# Designing a minibinder against ParA

Our target was the chromosome partitioning protein ParA from Gammaproteobacteria.

Target sequence: MSKRFPAEHSAIYTGTVRHRRLGRVLHHFRYRVFMMYLDLDELQDVVSRSPLWSASGPALAWFRRRDYLDPETPSLDEAVRQRVFAASGERPTGPIRVLTNLRYFGYLINPITCYYVFDDQEHLRFIVAEVTNTPWDESTPYVIPCSPGRDVCHHRFAKQLHVSPFMPMDMEYRWHSTTPAETLNLNLQNWRLGRQAFNASLSLQRQEATASNLNRVLLTYPLMTAKVGLGIYWQAMRLWLKRIPIQPHQRPTHATIKHTNQTDKKSDAGMQRQE

Starting binder: MTLRDALEELGIPNIDFFENGMTDETYREAMRQLREKRKQRLSEFQRELADVVELQIALAYAFWKAQ

Co-folded model of the target and the binder:
Amino acid sequence: MSKRFPAEHSAIYTGTVRHRRLGRVLHHFRYRVFMMYLDLDELQDVVSRSPLWSASGPALAWFRRRDYLDPETPSLDEAVRQRVFAASGERPTGPIRVLTNLRYFGYLINPITCYYVFDDQEHLRFIVAEVTNTPWDESTPYVIPCSPGRDVCHHRFAKQLHVSPFMPMDMEYRWHSTTPAETLNLNLQNWRLGRQAFNASLSLQRQEATASNLNRVLLTYPLMTAKVGLGIYWQAMRLWLKRIPIQPHQRPTHATIKHTNQTDKKSDAGMQRQE
Amino acid sequence: MTLRDALEELGIPNIDFFENGMTDETYREAMRQLREKRKQRLSEFQRELADVVELQIALAYAFWKAQ
């Protein structure tokens, strides 16, 4: 009977992350996850359904603009469109819907953010993929082109190499994704010399973004919510209980010292007074 | 929580890509250190964090290679 409500594109997606590395030793893992799929035009209305969620200020679940693409541009919508135009020369005018995680309990643990860029006929034209929270300054988003009218976006990419006609590609990544619907599937494979070196997949099911479901996911998925907070608190308490001197583990010695020393030597020239 | 904070929580020393950027070598070393850490007895939280961190590094490497 909920079909009488206005059609809504935003949703909660829940499911499983799977990762396999294929090499000398097979390595794999699997974990449960939820991700928010938010139409940027619906975002404020959706998150305001629960007092625990907000897009306008701090909350237990906080959509904070500066956690996402190009924070110097105030509108996330515009930032995404600018990146698509810069990469492709096209600027689709349809909706933008983001698959991501918000800042839960003050912490953002977000392995990937995907911006789904649609044309005005609701065909998926691009996906902008970004890894956030990296320690280097250039988190370069990658723009993935999608063929209109197809349910699956398939894209291959590799470093451009002209090195050998006998081995035309050093390594290749293959992206496969579905347009979000009742299910959401995303797969990234790495191929080296005809062998699959790695496989990562996300398999999700849609849930309605009701106030009840918004509150429920904060309690059900503790890795992304309470476990991070409790883990950090537990570590702080453990270090406090071990006030007796113990081998320091947090201090990087060689790499930090080498770069700091080089910078200090060059900055000694700055002892000249400005005039 | 940044990726650096997560790696410090796992007790893994700073990885070269924090200073030298993402390269093939720094990626391989990061993955090697994660593999060595997983040989130790990890709490459930540490294992889940390591899984997310490993995926995050692999995706960052993939997009770096695409540049």

Every structure and binding effect here was computed rather than measured, and could be mistaken.

## 1. Phe18Met + Tyr61Lys

Phe18Met + Tyr61Lys, placed in the starting binder, our first template, shifted predicted binding very unfavorably. Binder loop residue Phe18 had rested on target Pro135, while Tyr61 in helix 3 grazed target Tyr173. The variant had no reliable pose. Losing aromatic surface may have hurt, but we could not separate the mutations.

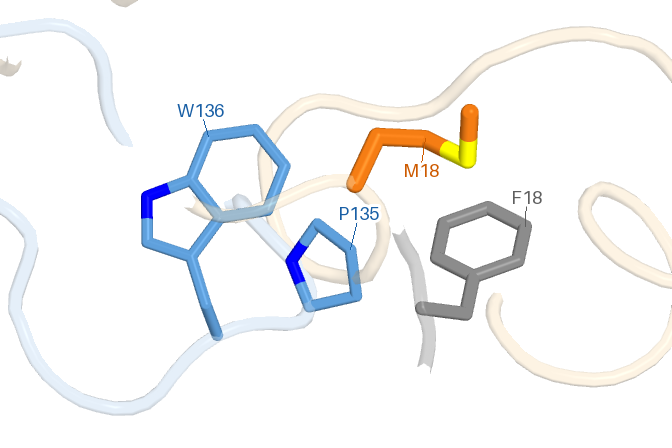
Phe18Met near target Pro135 and Trp136, overlaid on the template's pose, with the old side chain gray, the new one orange and target residues blue. Throughout, dashed lines are the polar contacts of just the one model drawn; some don't hold up in repeat predictions, and the text doesn't count them.

## 2. Asp51Pro + Ala62Lys

For predicted binding, Asp51Pro + Ala62Lys was highly detrimental. In helix 3, Asp51 had lain against target Phe29 and Tyr31, and Ala62 against target Tyr173. No dependable pose emerged. Proline disrupts helices, and lysine brought bulk and charge to an aromatic surface, so either could have been responsible.

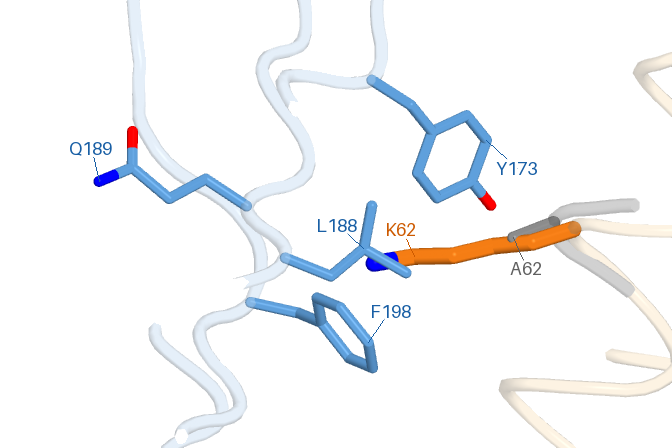
Ala62Lys, overlaid on the template's pose, near target Tyr173, Leu188, Gln189 and Phe198.

## 3. Leu59Met

In this model, Leu59Met appeared to leave the binder much worse at binding. Leu59, in helix 3, had met target Ile112, and with methionine the binder could not be placed reliably. Both residues are hydrophobic, so I would infer that leucine's branched shape mattered.

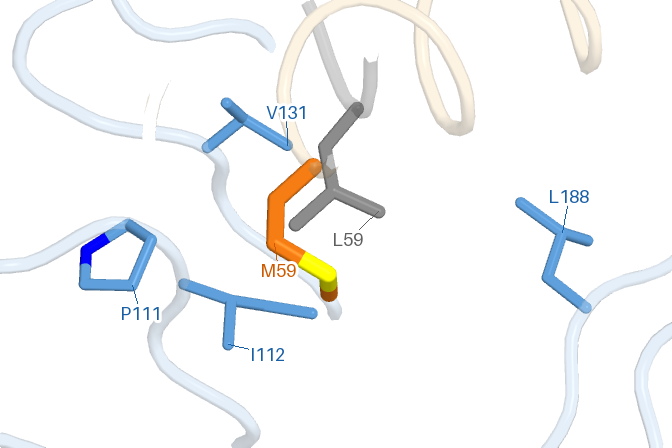
Leu59Met near target Pro111, Ile112, Val131 and Leu188.

## 4. Lys65Leu

Judged against the template, Lys65Leu conferred diminished predicted binding. Near the end of helix 3, Lys65 had lain along target Lys159 and Met171. Leucine left the pose uncertain, perhaps because it offered hydrocarbon without lysine's reach or polar tip.

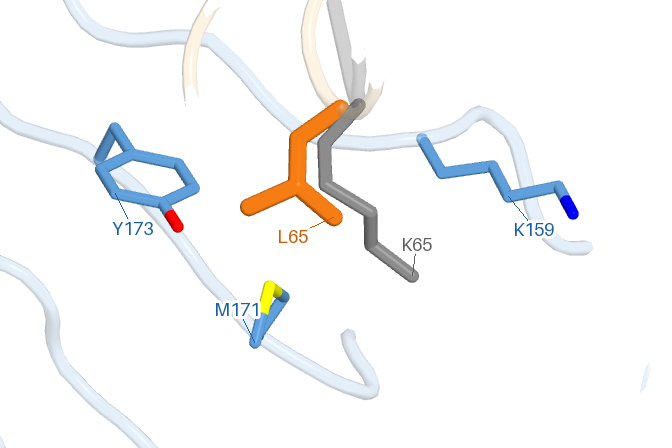
Lys65Leu, overlaid on the template's pose, near target Lys159, Met171 and Tyr173.

## 5. Lys65Ser

Lys65Ser, introduced into the template, moved computed binding sharply downward. Again we had no trustworthy pose. Serine is polar but probably too short to reach target Lys159 and Met171 as lysine had.

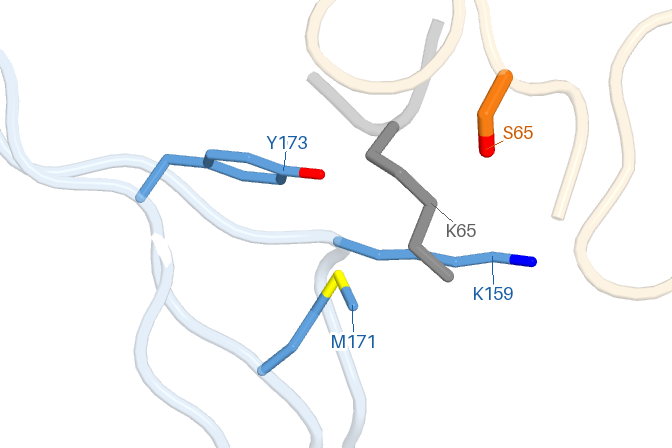
Lys65Ser, overlaid on the template's pose, near target Lys159, Met171 and Tyr173.

## 6. Asn14Leu

For modelled binding, Asn14Leu was very harmful. Asn14, in a binder loop, had no stable target contact, and the variant had no reliable pose, so contacts offered no explanation. Asparagine can support turns that leucine suits poorly, which may have mattered here.

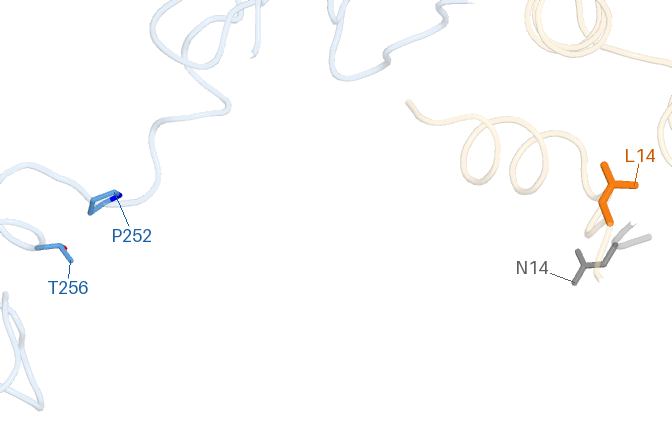
Asn14Leu near target Pro252 and Thr256.

## 7. Ala6Ser

In the model, Ala6Ser appeared to make the binder better at binding. Neither alanine nor serine held a lasting target contact from this position in helix 1, so the gain went unexplained. This variant became the template.

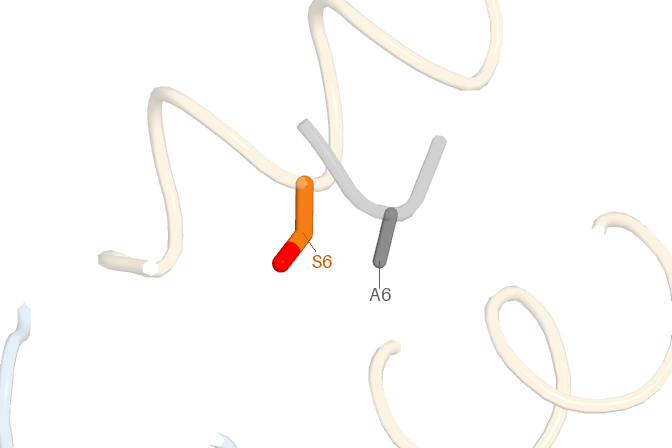
Ala6Ser, with no target residue close enough to be drawn.

## 8. Ala58Leu

Compared with that template, Ala58Leu conferred improved predicted binding. In helix 3, Ala58 had touched target Phe198, and leucine reached target His19 as well, plausibly filling space beside these rings.

The pose also moved. Binder Arg4, Phe18 and Leu55 gained contacts with target Pro135, Trp136 and Tyr31, respectively, while binder Gln56 lost its hydrogen bond to the backbone of target Thr132. We carried Leu58 forward.

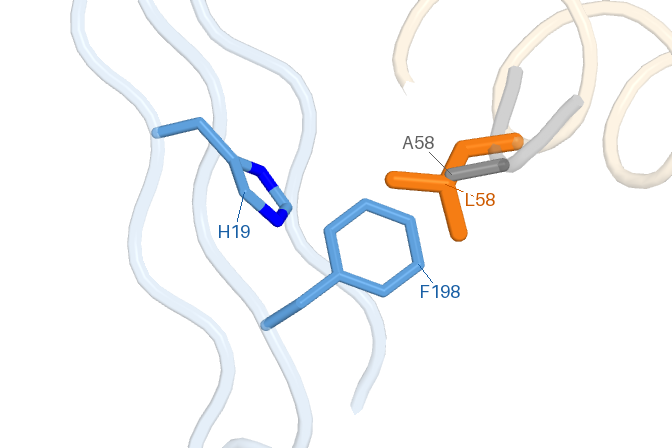
Ala58Leu beside target His19 and Phe198.

## 9. Met31Tyr + Glu44Leu

Met31Tyr + Glu44Leu, placed in the template, shifted predicted binding favorably. In helix 2, Met31 had leaned on target Arg21, and tyrosine kept that contact while adding a hydrogen bond. In helix 3, Glu44 had already lost its starting salt bridge to target Lys227, which leucine only brushed.

The binder resettled, bringing its Phe17 onto target Pro135 and Trp136. This variant alone could not apportion the credit, and both mutations entered the template.

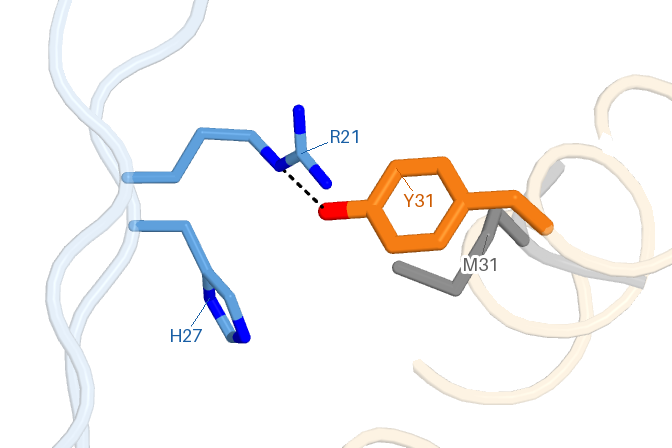
Met31Tyr beside target Arg21 and His27.

## 10. Tyr31Met

For predicted binding, the reversion Tyr31Met was strongly detrimental. Methionine lost the hydrogen bond to target Arg21 and scarcely reached that residue. As the pose shifted, binder Ser6 and Leu49 lost contacts they had by then acquired with target Tyr107 and Ile109.

Because Leu44 remained, this isolated the binder's tyrosine. A ring to lie against arginine and a hydroxyl to bond with it seemed to suit the site, so Tyr31 stayed.

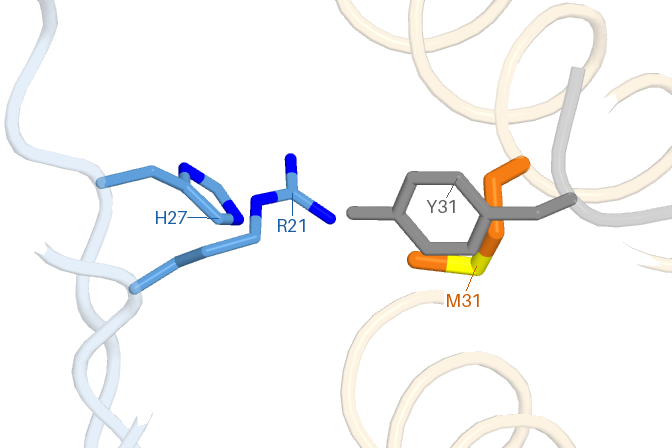
Tyr31Met beside target Arg21 and His27.

## 11. Tyr31Met + Ala62Lys

In this model, Tyr31Met + Ala62Lys appeared to leave binding far weaker. Binder Tyr31 had bonded to target Arg21, and Ala62 had nestled against target Phe157 and Tyr173. No reliable pose remained. Lysine may have crowded those rings, but the reversion alone had already been very costly.

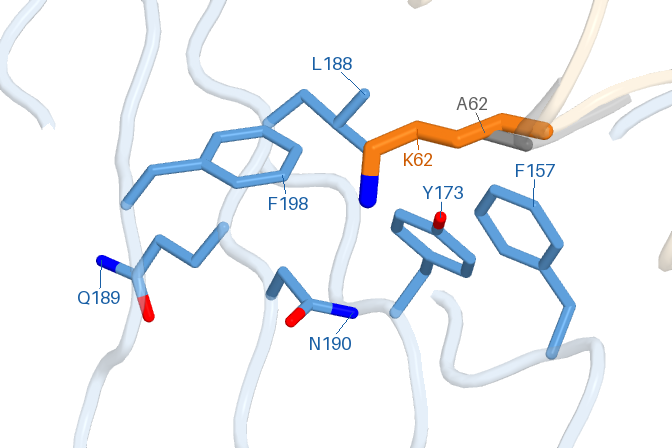
Ala62Lys, overlaid on the template's pose, near target Phe157, Tyr173, Leu188 and Phe198.

## 12. Phe45Leu + Asp51Ser

Set against the template, Phe45Leu + Asp51Ser conferred greatly diminished predicted binding. Both helix 3 positions kept their target partners, Lys227 and Val228 for residue 45, and Phe29 and Tyr31 for residue 51. However, the pose changed, breaking binder Glu54's hydrogen bond to target His27 and bringing binder Arg35 near the like charge of target Arg21. The smaller side chains may have seated the helix less well.

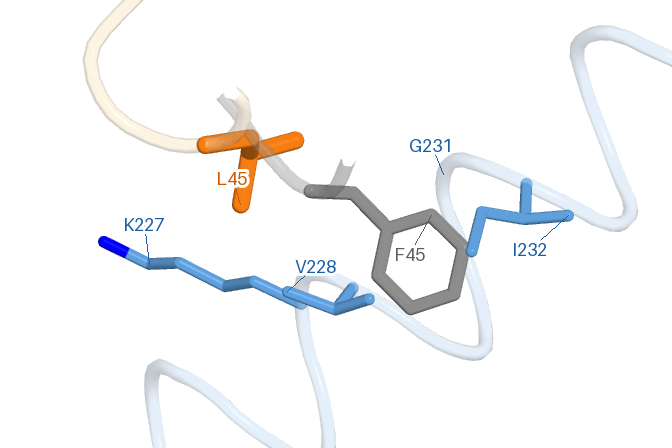
Phe45Leu near target Lys227, Val228, Gly231 and Ile232.

## 13. Asp51Ser + Trp64Tyr

Asp51Ser + Trp64Tyr, introduced into the template, shifted computed binding unfavorably. Ser51 again met target Phe29 and Tyr31, while Tyr64 in helix 3 lost tryptophan's faint contact with target Thr140. In the altered pose, binder Phe18 traded target Trp136 for Pro135. Serine 51 had now featured in both this loss and the last, which cast suspicion on it without isolating it.

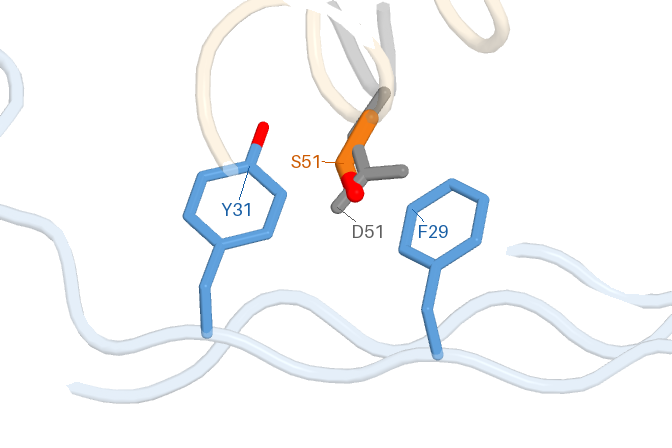
Asp51Ser beside target Phe29 and Tyr31.

## 14. Lys65Val

For predicted binding, Lys65Val was detrimental. In this template, Lys65 formed a hydrogen bond with target Gln160. Valine gave that up and touched target Lys159 and Tyr173 instead, and the pose shifted. Together with leucine and serine, this suggested that the position needed both length and a polar end.

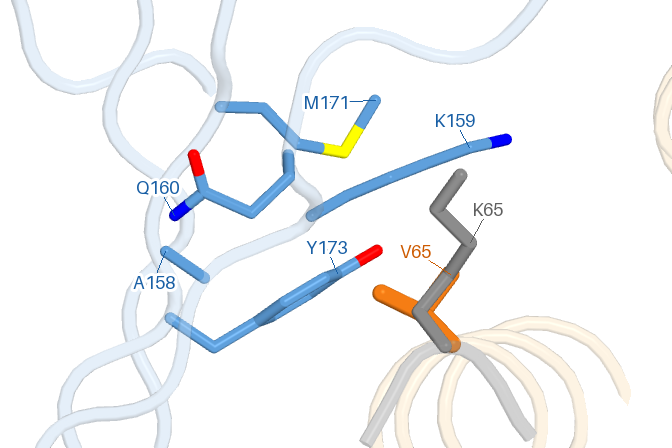
Lys65Val near target Lys159, Gln160, Met171 and Tyr173.

## 15. Thr26Ser

In the model, Thr26Ser appeared to leave the binder about as good at binding as before. Neither residue held a target contact from this spot in helix 2, so the missing methyl group probably mattered little. Binder Arg35 did approach target Arg21 and His27. We kept Thr26.

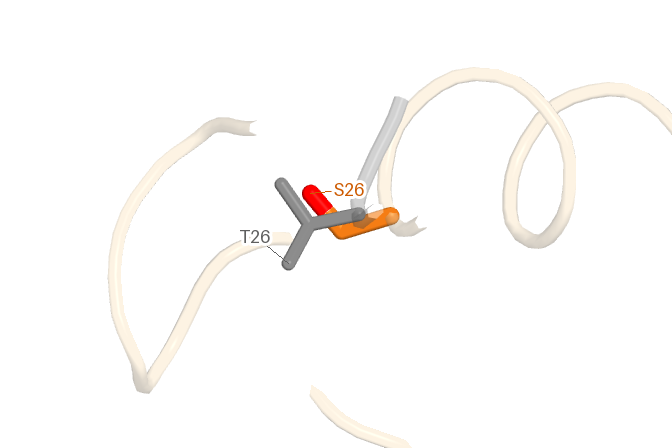
Thr26Ser, with no target residue close enough to be drawn.

## 16. Gln56His

Judged against the template, Gln56His conferred weaker predicted binding. From helix 3, Gln56 had formed a hydrogen bond to the backbone of target Asn110 and touched target Val131 and Thr134. Histidine met target Pro111 and Val131 but lost the bond, and the pose moved. Its rigid ring presumably could not follow glutamine's flexible amide to the backbone.

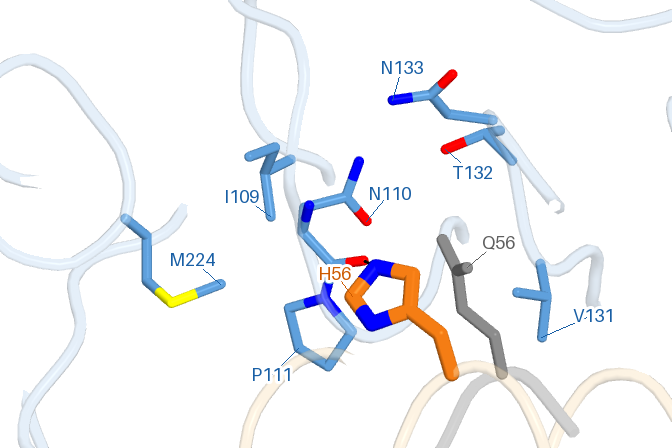
Gln56His near target Asn110, Pro111, Val131 and Thr132.

## What the predictions favored

The best design was variant 9, carrying Ala6Ser + Met31Tyr + Glu44Leu + Ala58Leu. It had a confidently modelled interface and far better predicted binding than the start.

Final binder: MTLRDSLEELGIPNIDFFENGMTDETYREAYRQLREKRKQRLSLFQRELADVVELQILLAYAFWKAQ

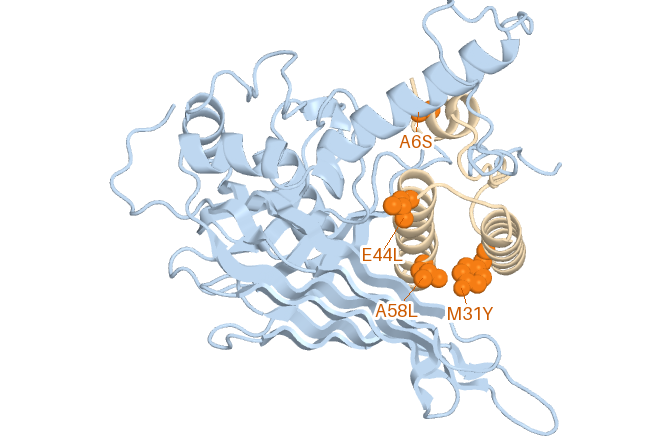
The final complex, with the target pale blue, the binder pale orange and side chains that differ from the start as orange spheres.

So what did this target want? Binder helix 3 carried most of the interface, and the predictions favored leucine at 58, against target His19 and Phe198, and at 59, against target Ile112. They favored long, polar-tipped side chains at 56 and 65, with glutamine reaching the target backbone and lysine reaching target Gln160. Binder Leu55 and Phe63 also lay against broad, largely hydrophobic patches, though neither was varied.

Outside that helix, the predictions favored tyrosine at binder position 31, against target Arg21, and, for unclear reasons, serine at 6 and asparagine at 14. Binder Phe17 and Phe18 covered the target's Pro135 and Trp136 loop.

The modelled results argued against methionine at binder positions 31 or 59, histidine at 56 and shorter side chains at 65. More tentatively, since these were changed only in pairs, they favored keeping Phe18, Phe45, Asp51 and a small residue at 62.